# Tuning a helical minibinder against a DUF1877 protein

The target is a DUF1877 domain-containing protein from Paenibacillus, possibly just one domain of it. Its binding site is made mostly of loops, with contributions from helices and strands.

Target sequence: MGMIGIYVAISEEEARQLADGQLLPDDMELYERDDQLDIDKSWQAISFVLTGELAGGSPPLSYAVPTIGELLLDYGDYGAFYLLPAQLAEAAQALSEISEEEFHNLYVQHSPIEHQIYPVTEGEDPKELLDYLEHHFTALVAYYRRAAERGQGMLFYIA

Starting binder, 85 residues: RRRSPSRQQIRLILFMIDQALDIFKRSPKTKKNLKIQISVLEEYLKILEEMLENASPEEAEMLEEMIEILEEVIEELEEEMEEQQ

Predicted structure:
């Protein structure tokens, strides 16, 4: 399989402990959690649509798919990234303001197909890719909103 | 104080670059595609150079190897683009 983006909503206490270095992702048994979101291979392309950047970008939209920067934790092959509840709430608000029409406009404007952003392949159908990214983006927004309503943080990693 | 990229963060960026290069190899060699490819690789170079500023010696070796590869690939793409004139 390819490289899959995975989100785990975490308690305020877990987020604080990760930030303070008192909790390690390896001790959280992340693979065994029932409450998680898998956005498949869509993580870089969604981030690119939202930010126009290959990696990173400006908060709060960069918090949707954190792949570079200070929030990195030692985990797996590519690290894990955490968000504190305040950062998650900021991200959830910004993401909720992006309608399906606005996401489509950003998709056209930034064009992951023309920039050949993972997981774009040879001969990619623009409508099928848009539908694929939009499906996972909608799930991502819903997951972030639920976590924000519960005062939670977030952990993201690529498996 | 000191902010050094982790090897894991570097590995992820290198994965993104490897995927881009693989896709670029299969793309039609049009002037438009070559321009976009150069632009994407230059943006990755900027990311690598920013990571290099605070890299440990071991991390710097990984980053410098990829930077050299990207600069060479960009030069090759620029030469291909000129040949289509």
């Amino acid at each position: 399989m390819g490289m899959i983006g995975i989100y785990v909503a975490i308690s305020e206490e877990e987020a604080r402990q990760l930030a303070d270095g008192q909790l390690l992702p390896d001790d959280m048994e992340l693979y065994e959690r029932d409450d998680q979101l898998d956005i498949d291979k869509s993580w870089q392309a969604i981030s690119f649509v939202l930010t126009g950047e290959l990696a990173g970008g400006s908060p709060p939209l960069s918090y949707a798919v954190p792949t570079i920067g200070e929030l990195l934790l030692d985990y797996g092959d590519y690290g894990a990234f955490y968000l504190l509840p305040a950062q998650l709430a900021e991200a959830a608000q910004a993401l909720s303001e992006i309608s399906e029409e606005e996401f489509h406009n950003l998709y056209v404007q930034h064009s992951p197909i023309e920039h050949q952003i993972y997981p774009v392949t040879e001969g990619e159908d623009p409508k099928e890719l848009l539908d694929y990214l939009e499906h996972h983006f909608t799930a991502l927004v819903a997951y972030y909103r639920r976590a924000a309503e519960r005062g939670q943080g977030m952990l993201f990693y690529i498996a | 104080r000191r902010r050094s990229p982790s090897r894991q963060q570097i590995r992820l960026i290198l994965f993104m670059i490897d995927q881009a290069l693989d896709i670029f190899k299969r793309s039609p060699k049009t002037k438009k595609n070559l321009k976009i490819q150069i632009s994407v690789l230059e943006e990755y170079l900027k990311i690598l150079e920013e990571m290099l500023e605070n890299a440990s010696p071991e991390e710097a070796e990984m980053l410098e190897e990829m930077i050299e590869i990207l600069e060479e690939v960009i030069e090759e793409l620029e030469e291909e683009m000129e040949e289509q004139q």

The binder's first helix lies across target Trp43, Tyr78 and Tyr118, while its second meets target Leu54, Glu114 and His115. Nothing here is measured in a lab: the structures and the effects of changes are all computed. Each round makes script-chosen substitutions in the baseline, the best binder so far.

## R11K/E43M/I47G

What do R11K/E43M/I47G do? The variant is predicted to bind much worse, so the baseline stays. Lys11 replaces a hydrogen bond to target Asp77's backbone with a salt bridge, and Met43 reaches target Phe48. However, Gly47 gives up light contacts with target Leu54 and Ile68, and binder Val40 loses Leu54. Glycine may loosen the second helix, though its effect isn't isolated.

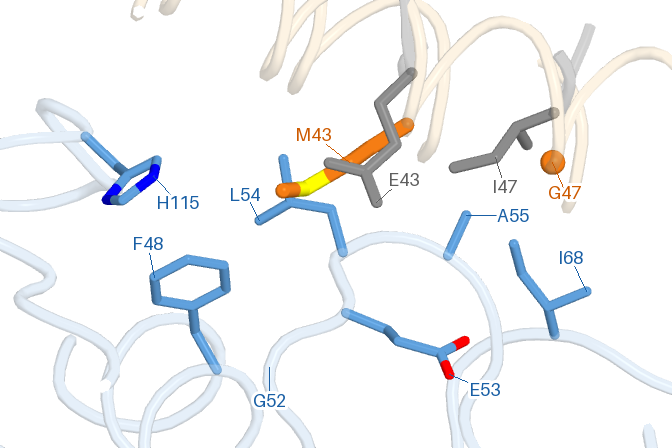
E43M and I47G near target Phe48, Leu54 and Ile68, with old side chains gray, new ones orange and target residues blue. Here and below, any dashes link polar atoms that lie close in one sampled model; the description keeps to bonds found in a majority of the models.

## R3Y/I47H

How does R3Y/I47H fare? Computed binding goes down, and the pair is dropped. Binder position 3 has no stable contact either way. His47, like glycine, only grazes target Ala55, losing Leu54 and Ile68. Isoleucine's hydrophobic bulk may matter more than its faint contacts suggest.

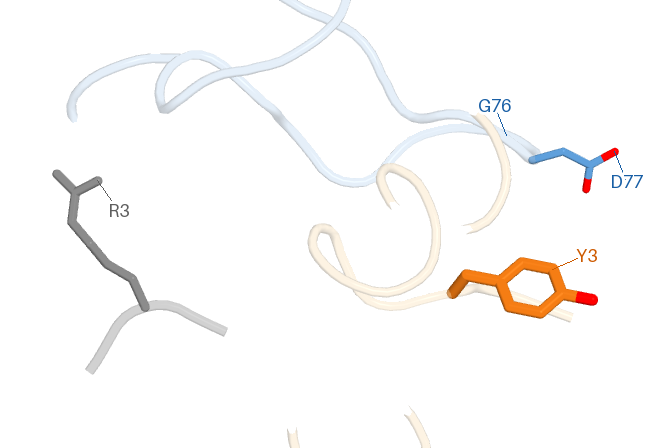
R3Y near target Gly76 and Asp77, with the old binder overlaid on the new pose.

## R26K/S27V

Does R26K/S27V make a difference? Predicted binding is essentially unchanged, and the baseline stands. Lys26 makes fuller contact with target Glu122. Val27 touches target Gln116 but cannot keep serine's hydrogen bond; binder Gln37 forms one instead, perhaps compensating. Binder Leu12 also loses contact with target Trp43.

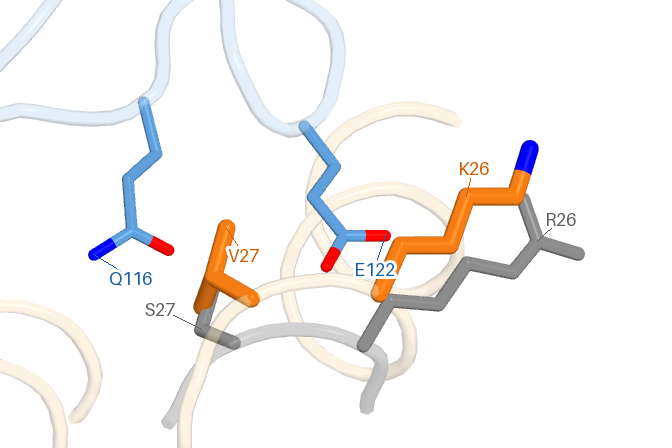
S27V and R26K beside target Gln116 and Glu122.

## Q9R/I23V

What about Q9R/I23V? This pair is predicted to impair binding and is discarded. Binder Gln9 lies against target Ile68 and Leu72 and hydrogen-bonds to Gly69's backbone. Arg9 keeps only Ile68, suggesting that a long, charged side chain fits poorly here. Val23 preserves the contact with target Gln116.

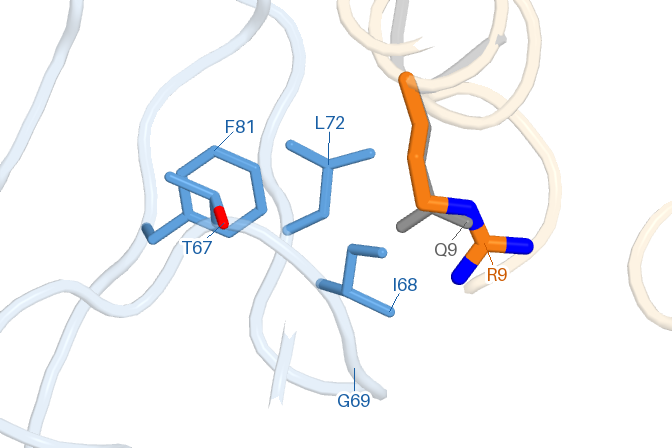
Q9R among target Ile68, Gly69 and Leu72.

## Q19H/E43Q

What happens with Q19H/E43Q? Predicted binding is improved, making this the new baseline. His19 retains target Tyr118, adds Pro119 and hydrogen-bonds to Val120's backbone. Gln43 stays against target Leu54 while removing a negative charge near Glu53. Either could explain the gain, which comes despite binder Ser27 losing its hydrogen bond to target Gln116.

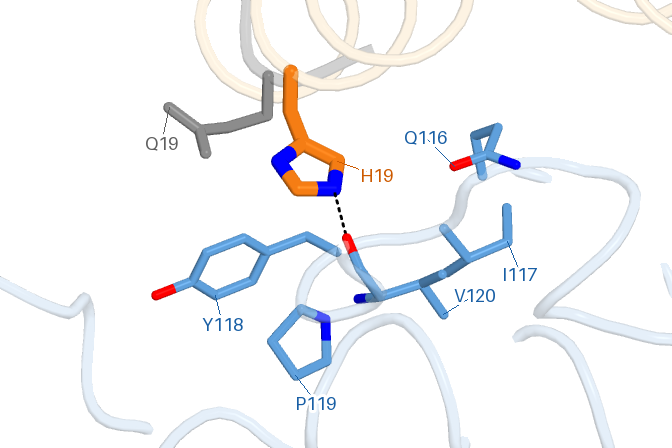
Q19H beside target Tyr118, Pro119 and Val120.

## R11H/I23V

Does R11H/I23V shift anything? It is predicted to be harmless but no help, so it isn't kept. His11 holds target Tyr78 without arginine's hydrogen bond to Asp77's backbone. The shorter Val23 keeps target Gln116 but loses Thr121. Tolerance of valine here points to Q9R as the likelier cause of the Q9R/I23V setback.

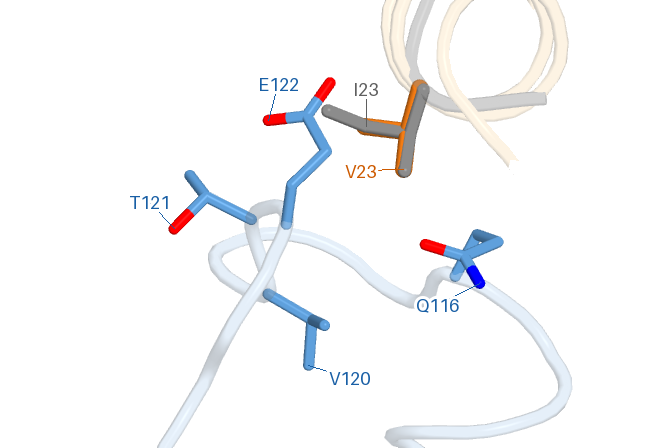
I23V near target Gln116 and Thr121.

## Q9I/M16K/H19V

How does the binder respond to Q9I/M16K/H19V? Computed binding goes down sharply, and the baseline remains. No reliable pose emerges, so only the old contacts offer clues. Lys16 puts a charge where methionine meets target Trp43 and Gln44. Val19 lacks the ring that hydrogen-bonds to target Val120, and Ile9 removes a polar group near Ile68 and Leu72. Any could contribute.

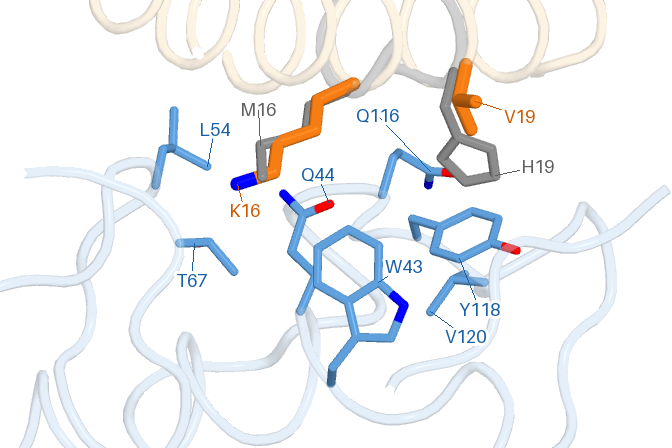
M16K and H19V with target Trp43, Gln44, Tyr118 and Val120.

## R3Y/H19W/R26K

What comes of R3Y/H19W/R26K? Predicted binding holds steady, and nothing is carried forward. Trp19 keeps histidine's contacts, including the bond to target Val120's backbone, and adds Thr121. Both rings carry an NH donor, which may make them interchangeable. Tyr3 only brushes target Asp74, while Lys26 stays against target Glu122.

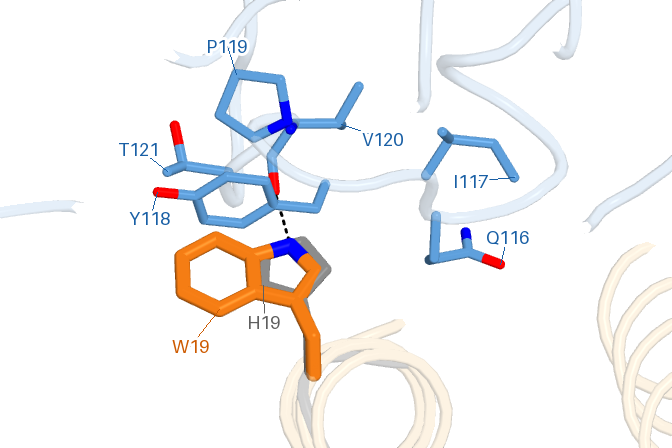
H19W along the target loop from Gln116 to Thr121.

## F15Y/Y44W

What is the effect of F15Y/Y44W? The variant is predicted to bind far worse and is set aside. Tyr15 still meets target Met3 and Tyr118, but brings a hydroxyl into largely nonpolar surroundings. Binder Trp44 keeps target Leu54 and adds Ala55, yet loses tyrosine's hydrogen bond to target Gln44. Both are plausible costs, and this round cannot separate them.

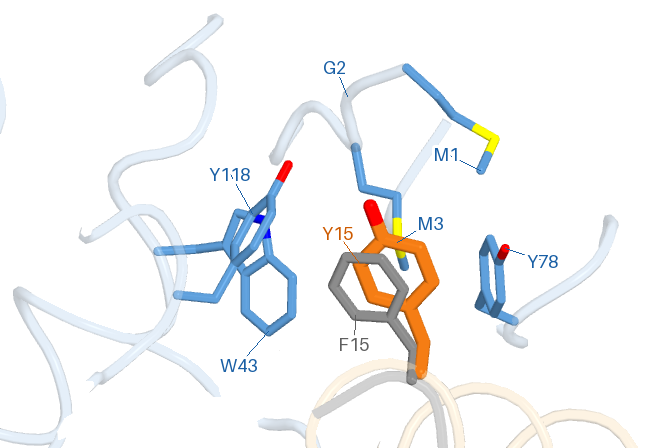
F15Y among target Met3, Trp43 and Tyr118.

## P5A/Q9N/R26K

Where does P5A/Q9N/R26K lead? It is predicted to bind better and becomes the baseline. Ala5 nestles against target Leu72, Leu73 and Asp74, where proline had no lasting contact. The shorter Asn9 keeps target Ile68 and Leu72 and hydrogen-bonds to Thr67's backbone. Binder Phe15 and Met16 regain target Trp43 and Thr67, respectively. Lys26 only skims target Glu122, so the first two substitutions probably matter more.

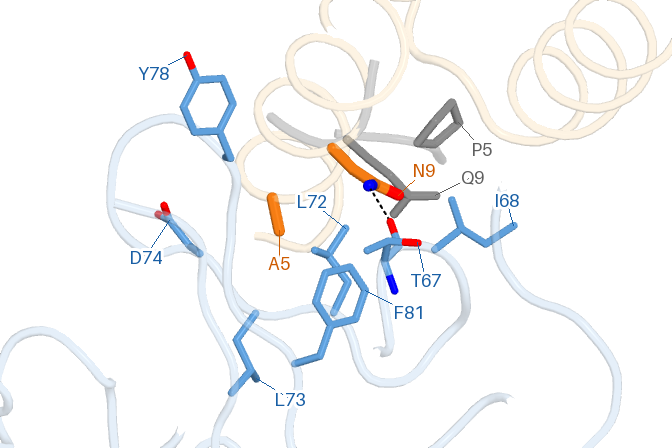
Q9N and P5A near target Thr67, Ile68, Leu72, Leu73 and Asp74.

## A5V/F15I/V40S

What do A5V/F15I/V40S bring? Predicted binding is reduced, so the baseline is retained. Branched Val5 merely brushes target Leu72, and Ile15 trades target Trp43 and Tyr118 for Tyr78. Small, polar Ser40 nearly loses target Leu54 and His115. Binder Gln8's hydrogen bond to target Asp74 also disappears. The penalty may reflect looser packing along both helices.

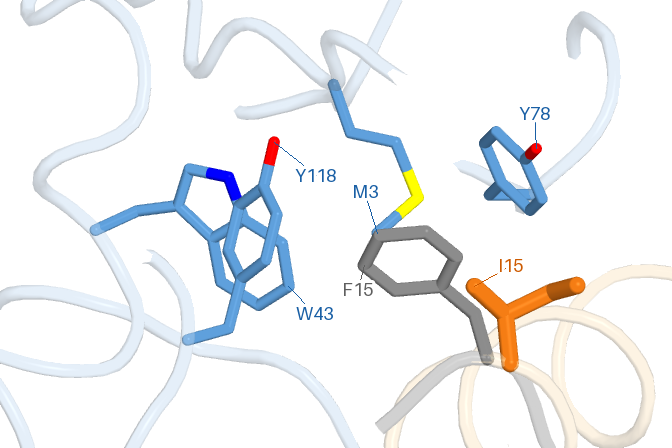
F15I with target Met3, Trp43, Tyr78 and Tyr118.

## S4T/Q8R

How does S4T/Q8R compare? Computed binding stays level, and the pair isn't adopted. Arg8 forms a salt bridge with target Asp74 and keeps the backbone bond to Gly76, though not to Tyr75. Thr4 loses serine's hydrogen bond to Asp74, and binder Ala5 and Phe15 shed contacts. The gains and losses may cancel.

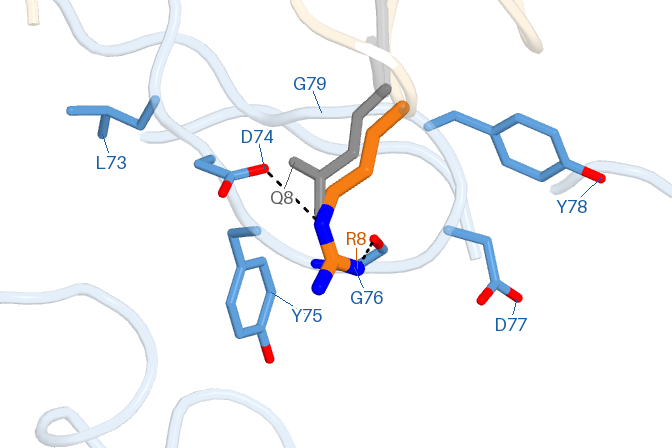
Q8R against the target loop from Leu73 to Gly79.

## F15V/A20N/K26R

What follows from F15V/A20N/K26R? Predicted binding is about the same, leaving the baseline in place. Val15 retains only target Met3, but Asn20 hydrogen-bonds to the backbone of target His115 and Gln116. Binder His19 adds backbone bonds to target Gln116 and Tyr118, while Arg26 remains marginal. The new polar contacts may offset the missing ring, so Phe15 appears replaceable in this setting.

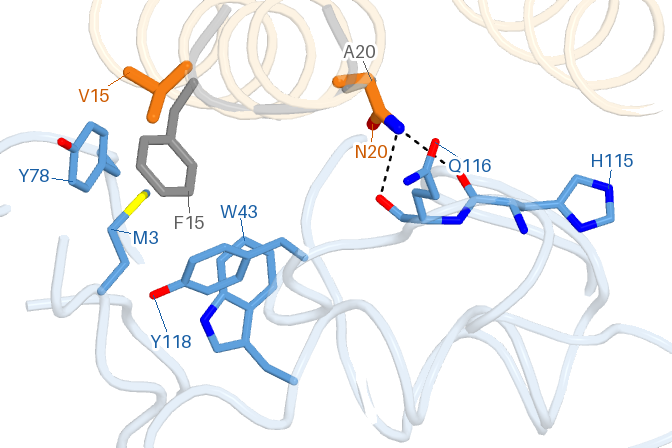
F15V and A20N with target Met3, Trp43, His115, Gln116 and Tyr118.

## L12G/V40Y/Q43H

What does L12G/V40Y/Q43H do? It is predicted to be very harmful and is dropped; no trustworthy pose is found. Gly12 removes a side chain nested among target Trp43, Thr67, Tyr78 and Ile158, probably leaving a cavity and weakening the helix. Tyr40 and His43 could also crowd target Leu54, so the cause stays uncertain.

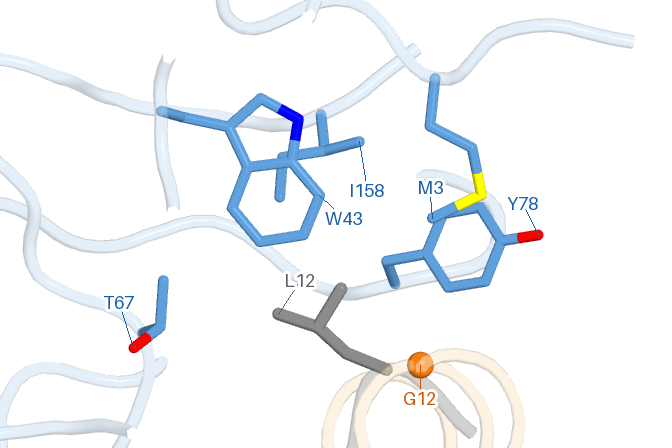
L12G amid target Trp43, Thr67, Tyr78 and Ile158, with the variant overlaid on the earlier pose.

## R2H/D22E

Does R2H/D22E matter? Predicted binding is effectively unchanged, and the baseline stays. Neither binder position makes a consistent target contact before or after, which probably explains the indifference.

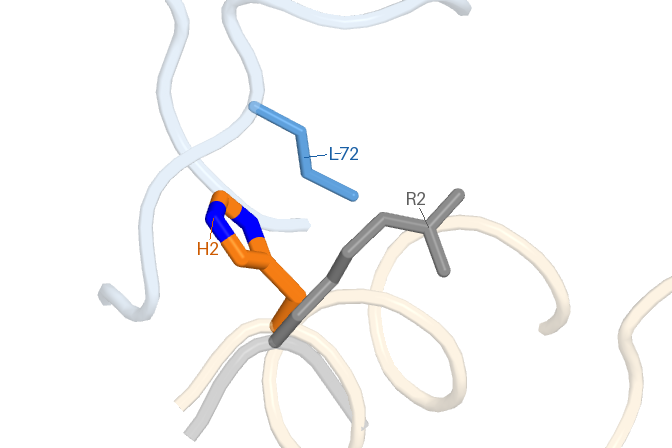
R2H near target Leu72.

## What this target wants from a binder

The best design carries P5A/Q9N/Q19H/R26K/E43Q. It has a confidently modelled interface and is predicted to bind better than the start.

Final binder: RRRSASRQNIRLILFMIDHALDIFKKSPKTKKNLKIQISVLEQYLKILEEMLENASPEEAEMLEEMIEILEEVIEELEEEMEEQQ

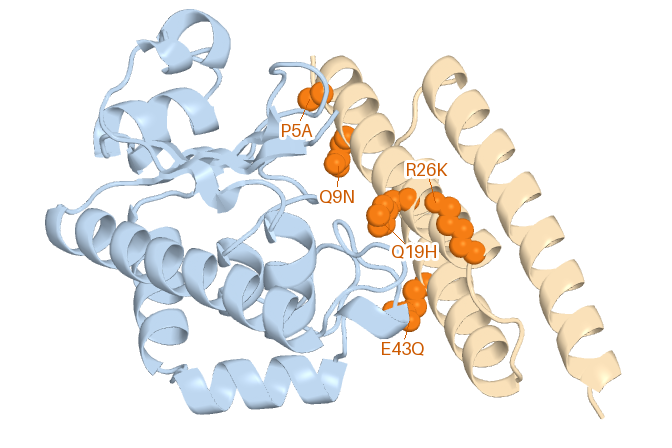
The final complex, with the target pale blue, the binder pale orange and substituted side chains as orange spheres.

Because substitutions come in groups, lessons about single positions are inferences. The predictions favor a hydrophobic center of binder Leu12, Phe15 and Met16 around target Trp43. Beside it, they favor a small Ala5 and polar side chains that reach the target's loop backbones: glutamine or arginine at 8, asparagine at 9, and histidine or tryptophan at 19.

On the second helix, they favor compact Val40, neutral Gln43 and hydrophobic Ile47 near target Leu54, with binder Tyr44 bonding to target Gln44. Binder Lys32 pairs with target Glu114, though it is never varied.

Substitutions to avoid, judging by the variants predicted to bind worse, include glycine at 12 or 47, positive charge at 9 or 16, serine or tyrosine at 40, and the F15Y/Y44W pair.